# Varying a minibinder against phosphopantetheine adenylyltransferase

The surface this binder covers on phosphopantetheine adenylyltransferase is a mix of helices and loops, where leucines and other nonpolar residues lie among histidines and charged side chains. The binder is a helical miniprotein of 74 residues. Nothing here comes from measurement: structures and outcomes alike are computed.

Target sequence: MKIVIVSGYFNPLHGGHLDMIEAAAAMGDKLIVIVNNDKQQLLKKGKIILDESNRLRLMRALKGVDQVILSIDEDPSIIKSLEMVAGQYPGDELIFANGGDRDTEKAIPEADVCKKYNIQMRFDAGKGKPDSSTRINQATGKE

Starting binder: SNDEKYYKMSKAELAQVLVDTFYKIVVNNEFSDSGKLEMYEAFKQYLSDSPEISKDEKDKFNYLLDKIYELALQ

The predicted pose of the binder on its target:
């Protein structure tokens, strides 16, 4: 199987995340989402908007998302979480899909673990128009 | 992603983002049947836990969530 992995805080979940999820789901047969935990949220941003329990519930409710994993990492990376996923799917083709602010392999702290486990890195997930939610807002009577 | 702006938003502004996201999920048929009620209830709980949002704004957001959920049941 071709297993696609994405990660993020999803705090809050918004239209740009939905675009990334749709694009990533189209890259393979199964989509796994790694959600950054609350410890990482506090470390990176200093506050929690939606806690990890709610973020997991929302991600698990999305079509096209086959598995949702809470990050086991304690630093801002998902290196240990990627290693755990690679161990769950030996013999499958693994793709780590990145979008937005992660545009090169050299800038990605996960590059070495991806090389070790033959995880292909992609940087084009969710590229495109970020404002499709603006048109939906107009349809609901919102801007 | 470039989500820093959401950490600067008020609770009411974040509530609007959540409503918009729920609408997109429903109209694009992007949610599982098991998730319909959970998503609806999670967003209702967010409003309930947000005393910073005025009663008039909560009434508006609850109305929109109810209408989106009614659409999801069709």
């Amino acid at each position: 199987m071709k297993i696609v992995i994405v990660s993020g805080y999803f705090n809050p979940l918004h239209g740009g995340h939905l675009d990334m999820i749709e694009a990533a789901a189209a890259m393979g047969d199964k989509l796994i989402v790694i959600v950054n935990n609350d410890k990482q949220q506090l470390l990176k941003k200093g506050k929690i908007i939606l806690d990890e329990s709610n973020r997991l519930r929302l991600m698990r409710a999305l079509k096209g998302v086959d598995q949702v994993i809470l990050s086991i990492d304690e630093d801002p990376s998902i290196i240990k979480s990627l290693e755990m996923v690679a161990g769950q799917y030996p013999g499958d083709e693994l793709i780590f899909a990145n979008g937005g602010d992660r545009d090169t392999e050299k800038a990605i702290p996960e590059a070495d673990v991806c090389k070790k486990y033959n995880i292909q890195m992609r940087f084009d997930a969710g590229k495109g128009k970020p404002d499709s939610s603006t048109r939906i807002n107009q349809a609901t009577g919102k801007e | 992603s470039n989500d820093e702006k959401y950490y600067k938003m008020s609770k009411a502004e974040l509530a609007q983002v959540l409503v918009d996201t729920f609408y997109k999920i429903v109209v694009n048929n992007e949610f599982s049947d098991s998730g319909k009620l959970e998503m609806y209830e999670a967003f209702k709980q967010y409003l309930s836990d947000s005393p910073e949002i005025s009663k008039d704004e909560k009434d508006k957001f609850n109305y929109l969530l109810d209408k989106i959920y009614e659409l999801a049941l069709q």

Each candidate makes one or two replacements in the running best, which at first is the starting binder.

## L18W and T21Y

Relative to the running best, would L18W with T21Y be expected to raise or lower binding? Lower it, most likely. In the binder's second helix, Thr21 hydrogen-bonds to the backbone of target Leu13 and rests against target Leu13, His14 and Leu18, while binder Leu18 only grazes the surface. With both enlarged, the binder cannot be placed reliably. Crowding is plausible, but neither replacement can be singled out.

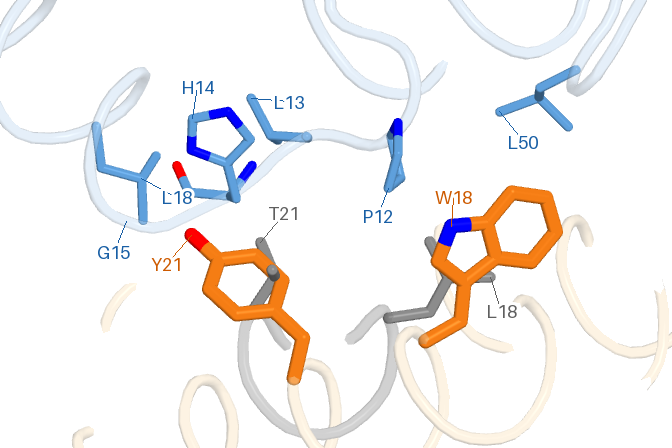
T21Y and L18W near target Pro12, Leu13, His14 and Leu18, with old side chains in gray, new ones in orange and target residues in blue. In every panel, a dashed line is a polar contact in that particular model; the discussion ignores those that don't recur across predictions.

## F31L

What does F31L do to the strength of the complex? It is predicted to strengthen it. Phenylalanine and leucine at this binder loop position both lie against target Ala61, so the contacts do not explain the gain, though the smaller side chain may fit more easily. F31L is carried forward.

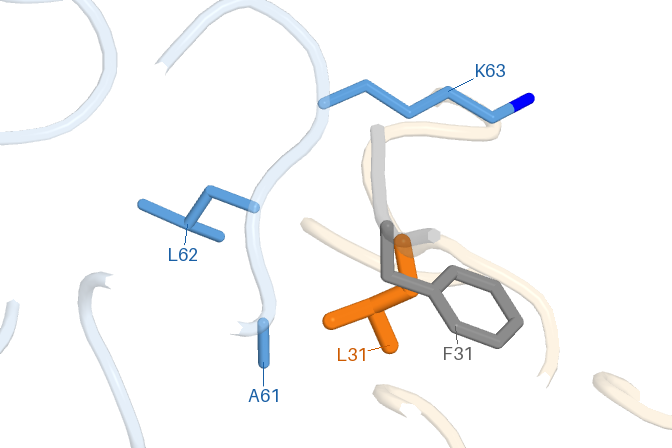
F31L beside target Ala61, Leu62 and Lys63.

## S1D

In which direction does S1D push predicted binding? It stays about where it is. The binder's first residue only brushes target Asp101, whether as serine or aspartate, and some packing shifts along the binder's second helix. Ser1 stays.

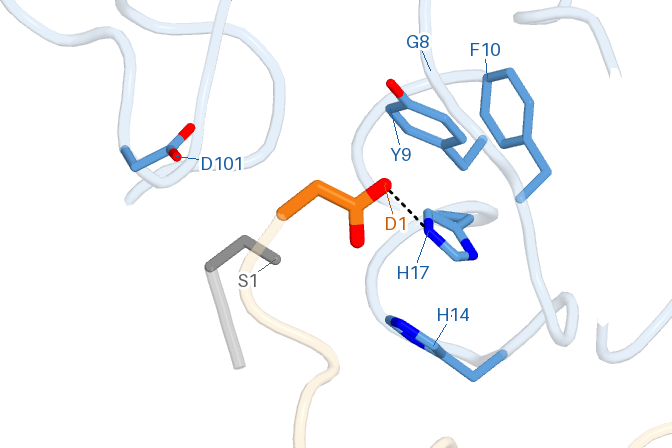
S1D with target His14, His17 and Asp101.

## E38T

What is the computed effect of E38T on binding? Neutral. Glu38, in the binder's third helix, forms a salt bridge with target Arg57. Threonine packs against that arginine instead, and binder Ser32 gains a hydrogen bond to the backbone of target Ala61. These changes may offset one another, and the running best keeps Glu38.

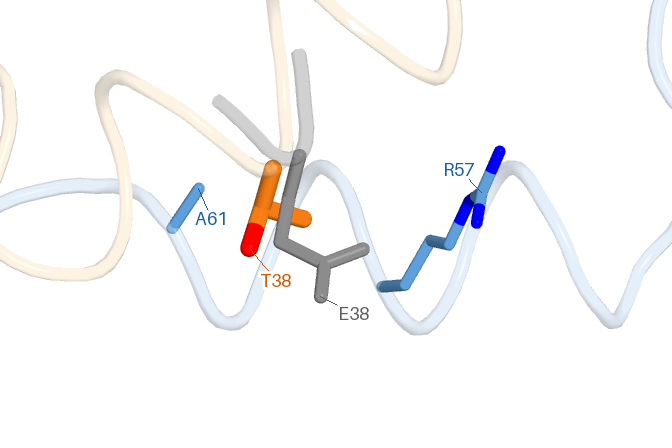
E38T beside target Arg57 and Ala61.

## L18R

Does L18R bring about stronger binding than the running best? No, predicted binding weakens sharply. Binder Leu18 now sits against target Pro12, and with arginine no dependable binding arrangement emerges. A long, charged side chain probably suits this nonpolar spot poorly, so leucine remains.

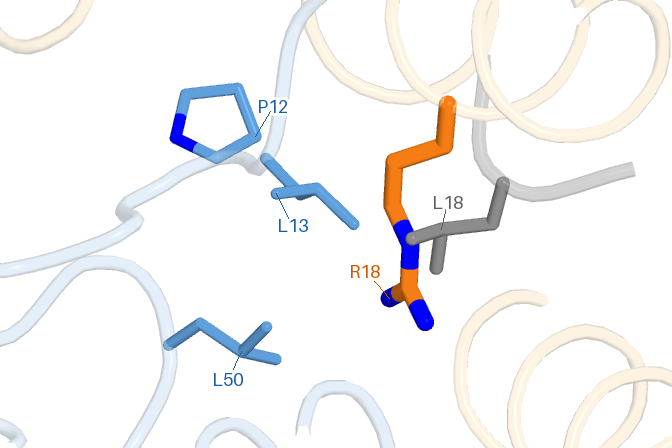
L18R with target Pro12, Leu13 and Leu50.

## D3Y

Would D3Y be expected to raise or lower binding? Most likely lower it. Asp3, in the binder's first helix, hydrogen-bonds to target His14. Tyrosine gives that up to lie against target Tyr9 and Lys45. The new packing apparently does not repay the lost polar contact, and Asp3 stays.

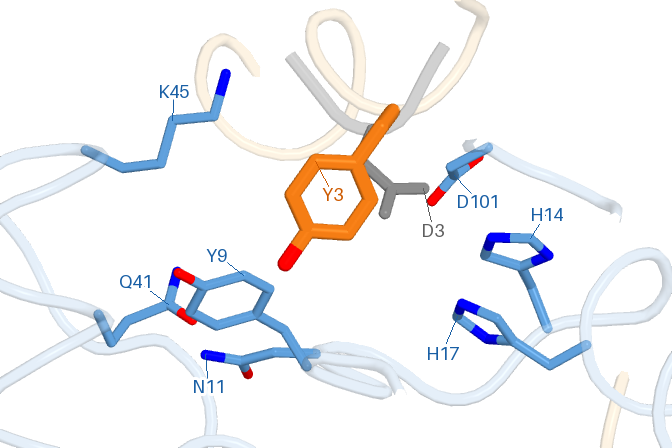
D3Y among target Tyr9, His14 and Lys45.

## S1Y and M39Y

What do S1Y and M39Y do to the modelled strength of the complex? Nothing notable. Where Ser1 hardly reaches the target, Tyr1 settles around target His14, His17 and Met20 and hydrogen-bonds to the backbone of Gly16. In the binder's third helix, Tyr39 keeps methionine's contact with target Leu58, hydrogen-bonds to its backbone and reaches target Leu13 and Ala61.

Meanwhile, binder Leu18 and Tyr46 lose their contacts with target Pro12 and Leu50, respectively, which may cancel the gains. Neither replacement is kept.

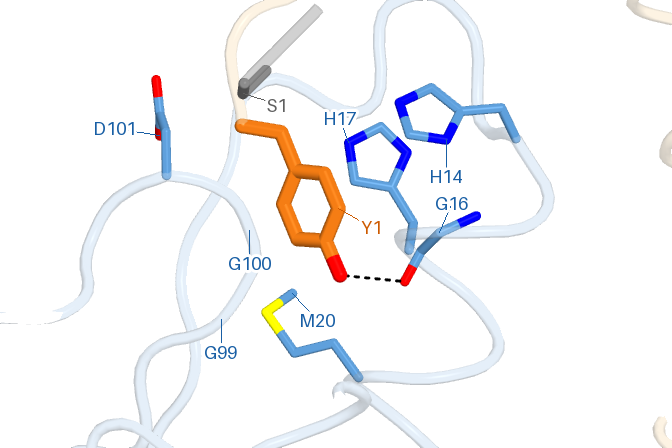
S1Y with target His14, Gly16, His17 and Met20.

## Y7D

Which way does Y7D push predicted binding? Downward. Tyr7, in the binder's first helix, hydrogen-bonds to target Gln41 and nestles against Gln41, Lys45, Lys47 and Ile49. Aspartate keeps the backbone hydrogen bond to target Lys47 and forms a salt bridge with Lys45, but loses the other partners. The charge pair seems a poor substitute for the ring's broad contact.

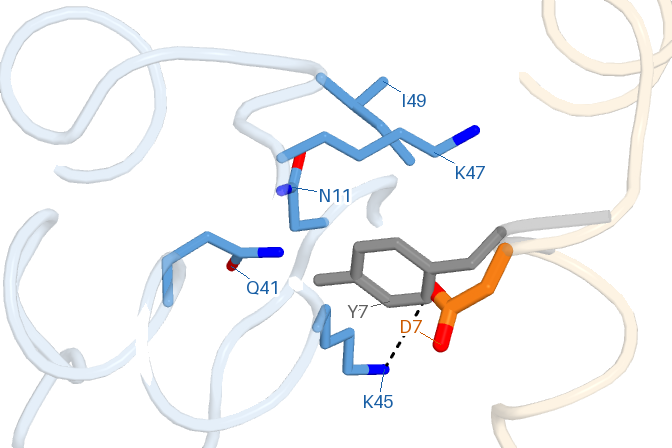
Y7D beside target Gln41, Lys45, Lys47 and Ile49.

## Y7R

What is the expected effect of Y7R? Negative. Arginine lies against target Lys45 and hydrogen-bonds to its backbone, and binder Asp3 gains a salt bridge with target Lys44. However, tyrosine's contacts with target Gln41, Lys47 and Ile49 disappear. Both charges fall short here, which suggests that the shape and hydroxyl of tyrosine matter more. Tyr7 stays.

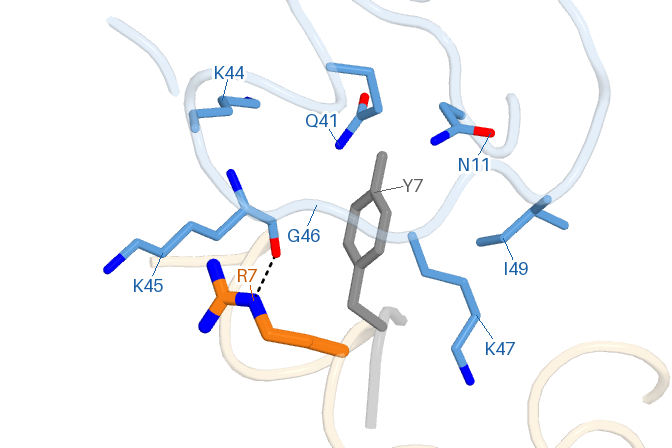
Y7R beside target Gln41, Lys44, Lys45 and Lys47.

## V27S

Does V27S give stronger binding? No, binding is predicted to weaken. Neither valine nor serine at this second-helix position makes lasting contact with the target, so the interface offers no explanation. Valine may support the binder's own fold, and it is retained.

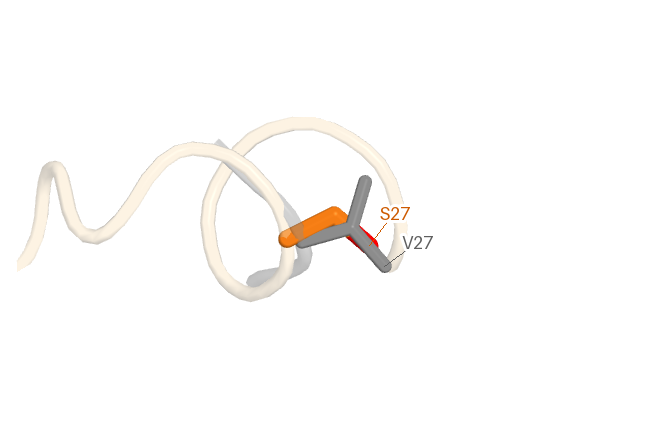
V27S, with no target residue near enough to be drawn.

## I25Y and M39G

Would I25Y with M39G be expected to raise or lower binding? Lower it, and by a lot. Binder Ile25, in the second helix, touches target Leu18 and Leu62, while binder Met39 covers target Leu58. The altered binder has no reliable placement and is set aside. Tyrosine may crowd its site, and glycine removes a side chain and can loosen a helix, but their effects cannot be separated.

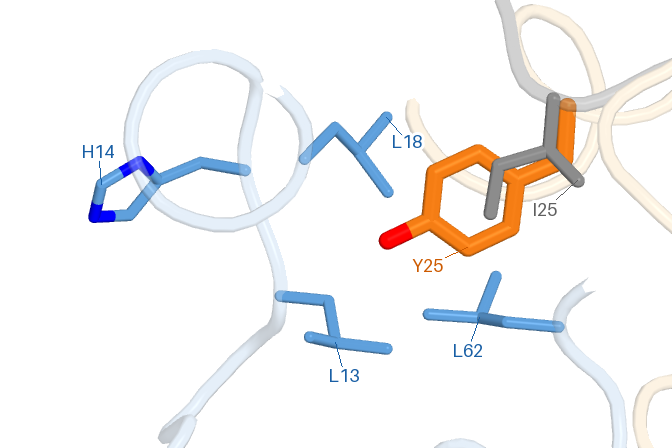
I25Y with target Leu13, His14, Leu18 and Leu62.

## E4N and V17M

What do E4N and V17M do to the complex? They are predicted to weaken it greatly. Glu4, in the binder's first helix, only skims target Lys45, and Val17, in the second, only skims target Pro12, Leu13 and His14. The candidate's position on the target is uncertain, and such light contacts do not reveal why. Both replacements are dropped.

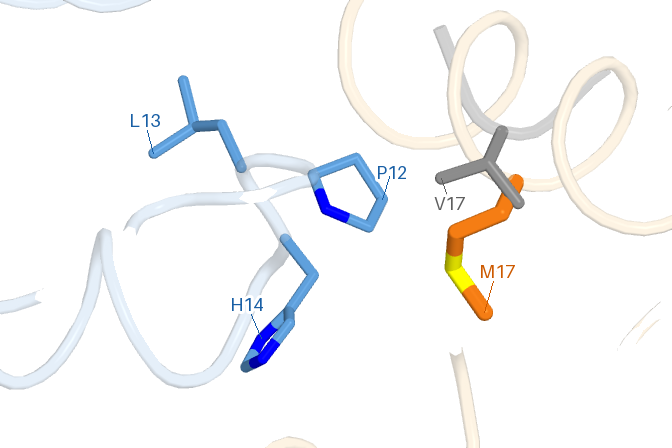
V17M near target Pro12, Leu13 and His14.

## E38T and A42V

In which direction do E38T and A42V push computed binding? Strongly upward. Ala42, in the binder's third helix, scarcely reaches target Asn54 and Leu58, whereas valine packs against both and against Arg57. Binder Thr38 also leans on target Arg57, and binder Glu41 takes over the salt bridge from Glu38.

Since E38T alone is neutral on the same background, the gain probably comes from valine filling spare room, perhaps with help from threonine. Both replacements join F31L in the running best.

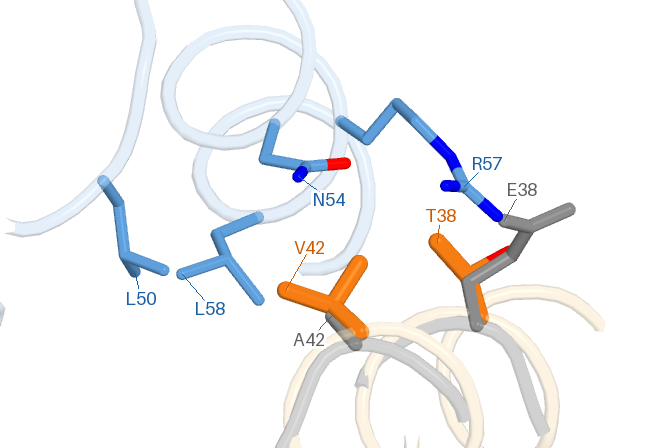
A42V and E38T with target Leu50, Asn54, Arg57 and Leu58.

## M39K

What is the predicted effect of M39K on binding? Strongly negative. Binder Met39 rests on target Leu58, but lysine finds no steady partner, and the binder shifts on the target. The likely cause is a charge placed against a nonpolar patch. Met39 stays.

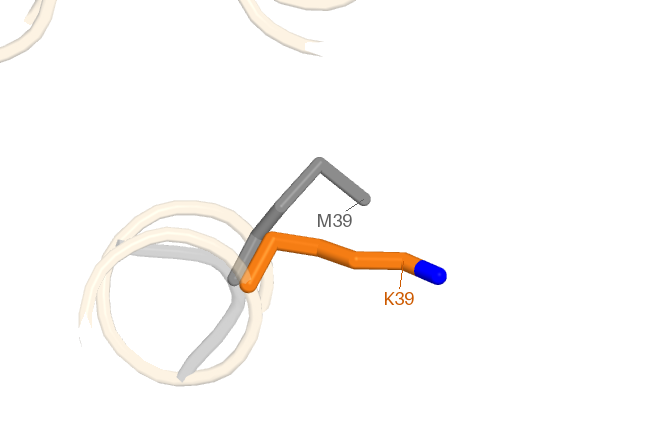
M39K, with the old binder overlaid on the new pose and no target residue near enough to be drawn.

## S1D on the current running best

Does S1D bring stronger binding in this setting? No, modelled binding weakens. Binder Ser1 lightly touches target His14 and Asp101, while aspartate brushes only Asp101. Repulsion between the aspartates is conceivable, but the same replacement is neutral on the earlier background, and these faint contacts do not explain the difference. Ser1 is kept.

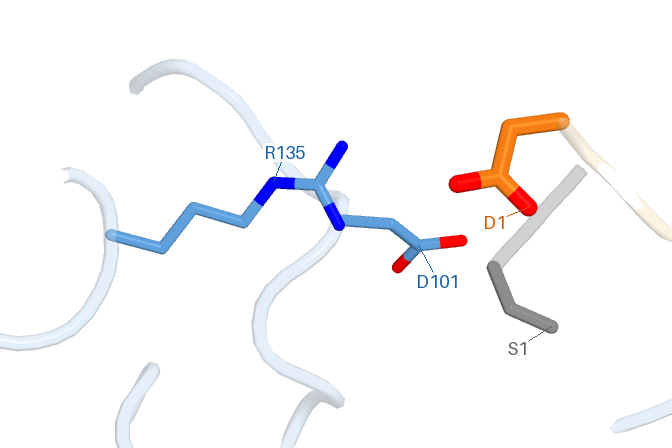
S1D with target Asp101 and Arg135, the old binder overlaid on the new pose.

## I25A

Would I25A be expected to raise or lower binding? Raise it, most likely. Isoleucine packs against target Leu18 and Leu62, while alanine only grazes that Leu18. Nearby, however, binder Thr21 gains packing with target Leu18, and binder Lys24 meets target Gly15 and hydrogen-bonds to its backbone.

Some contacts go elsewhere, including that of binder Val42 with target Arg57. The smaller side chain may let the second helix settle closer, and I25A is carried forward.

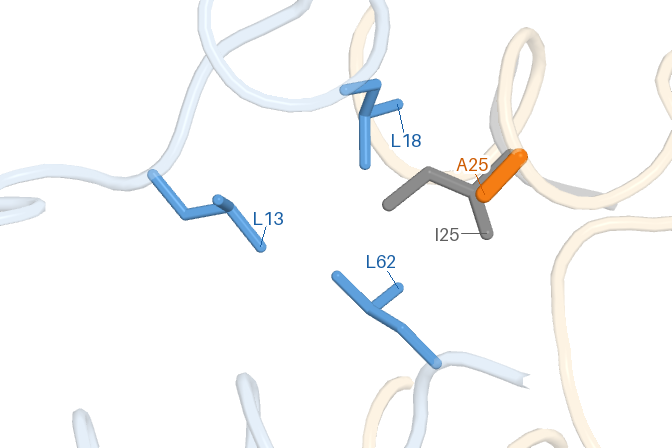
I25A beside target Leu13, Leu18 and Leu62.

## I25A, F31L, E38T and A42V together

The best design overall carries these four replacements. It is predicted to bind far better than the start, and its interface is modelled with confidence.

Final binder: SNDEKYYKMSKAELAQVLVDTFYKAVVNNELSDSGKLTMYEVFKQYLSDSPEISKDEKDKFNYLLDKIYELALQ

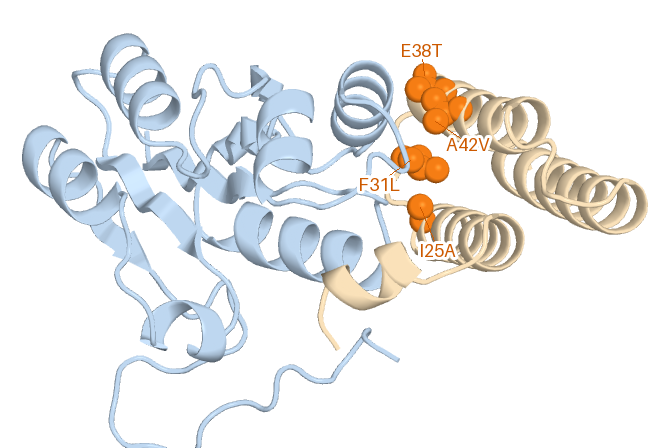
The whole final complex, with the target in pale blue, the binder in pale orange and the side chains that differ from the start as orange spheres.

## What this target wants from a binder

Around target Leu58, the predictions favor nonpolar side chains, supplied by binder Met39, Val42 and Phe43. Beside them, binder Thr38 packs against target Arg57 and binder Glu41 pairs with its charge. In the binder's first helix, they favor Asp3 for its hydrogen bond to target His14, and Tyr7 for reaching target Gln41, Lys47 and Ile49.

Along the second helix, modest size appears to suit binder positions 18, 21 and 25, with leucine, threonine and alanine, while binder Lys24 forms a salt bridge with target Asp19. The following loop makes backbone hydrogen bonds to target Ala61 and Lys63, and does better with leucine than phenylalanine at position 31.

The predictions argue against either charge at binder position 7, a positive charge at 18 or 39, tyrosine at 3, serine at 27, and large aromatics at 18 and 21 together. They also caution against judging by added contact alone, since a smaller side chain can come out ahead.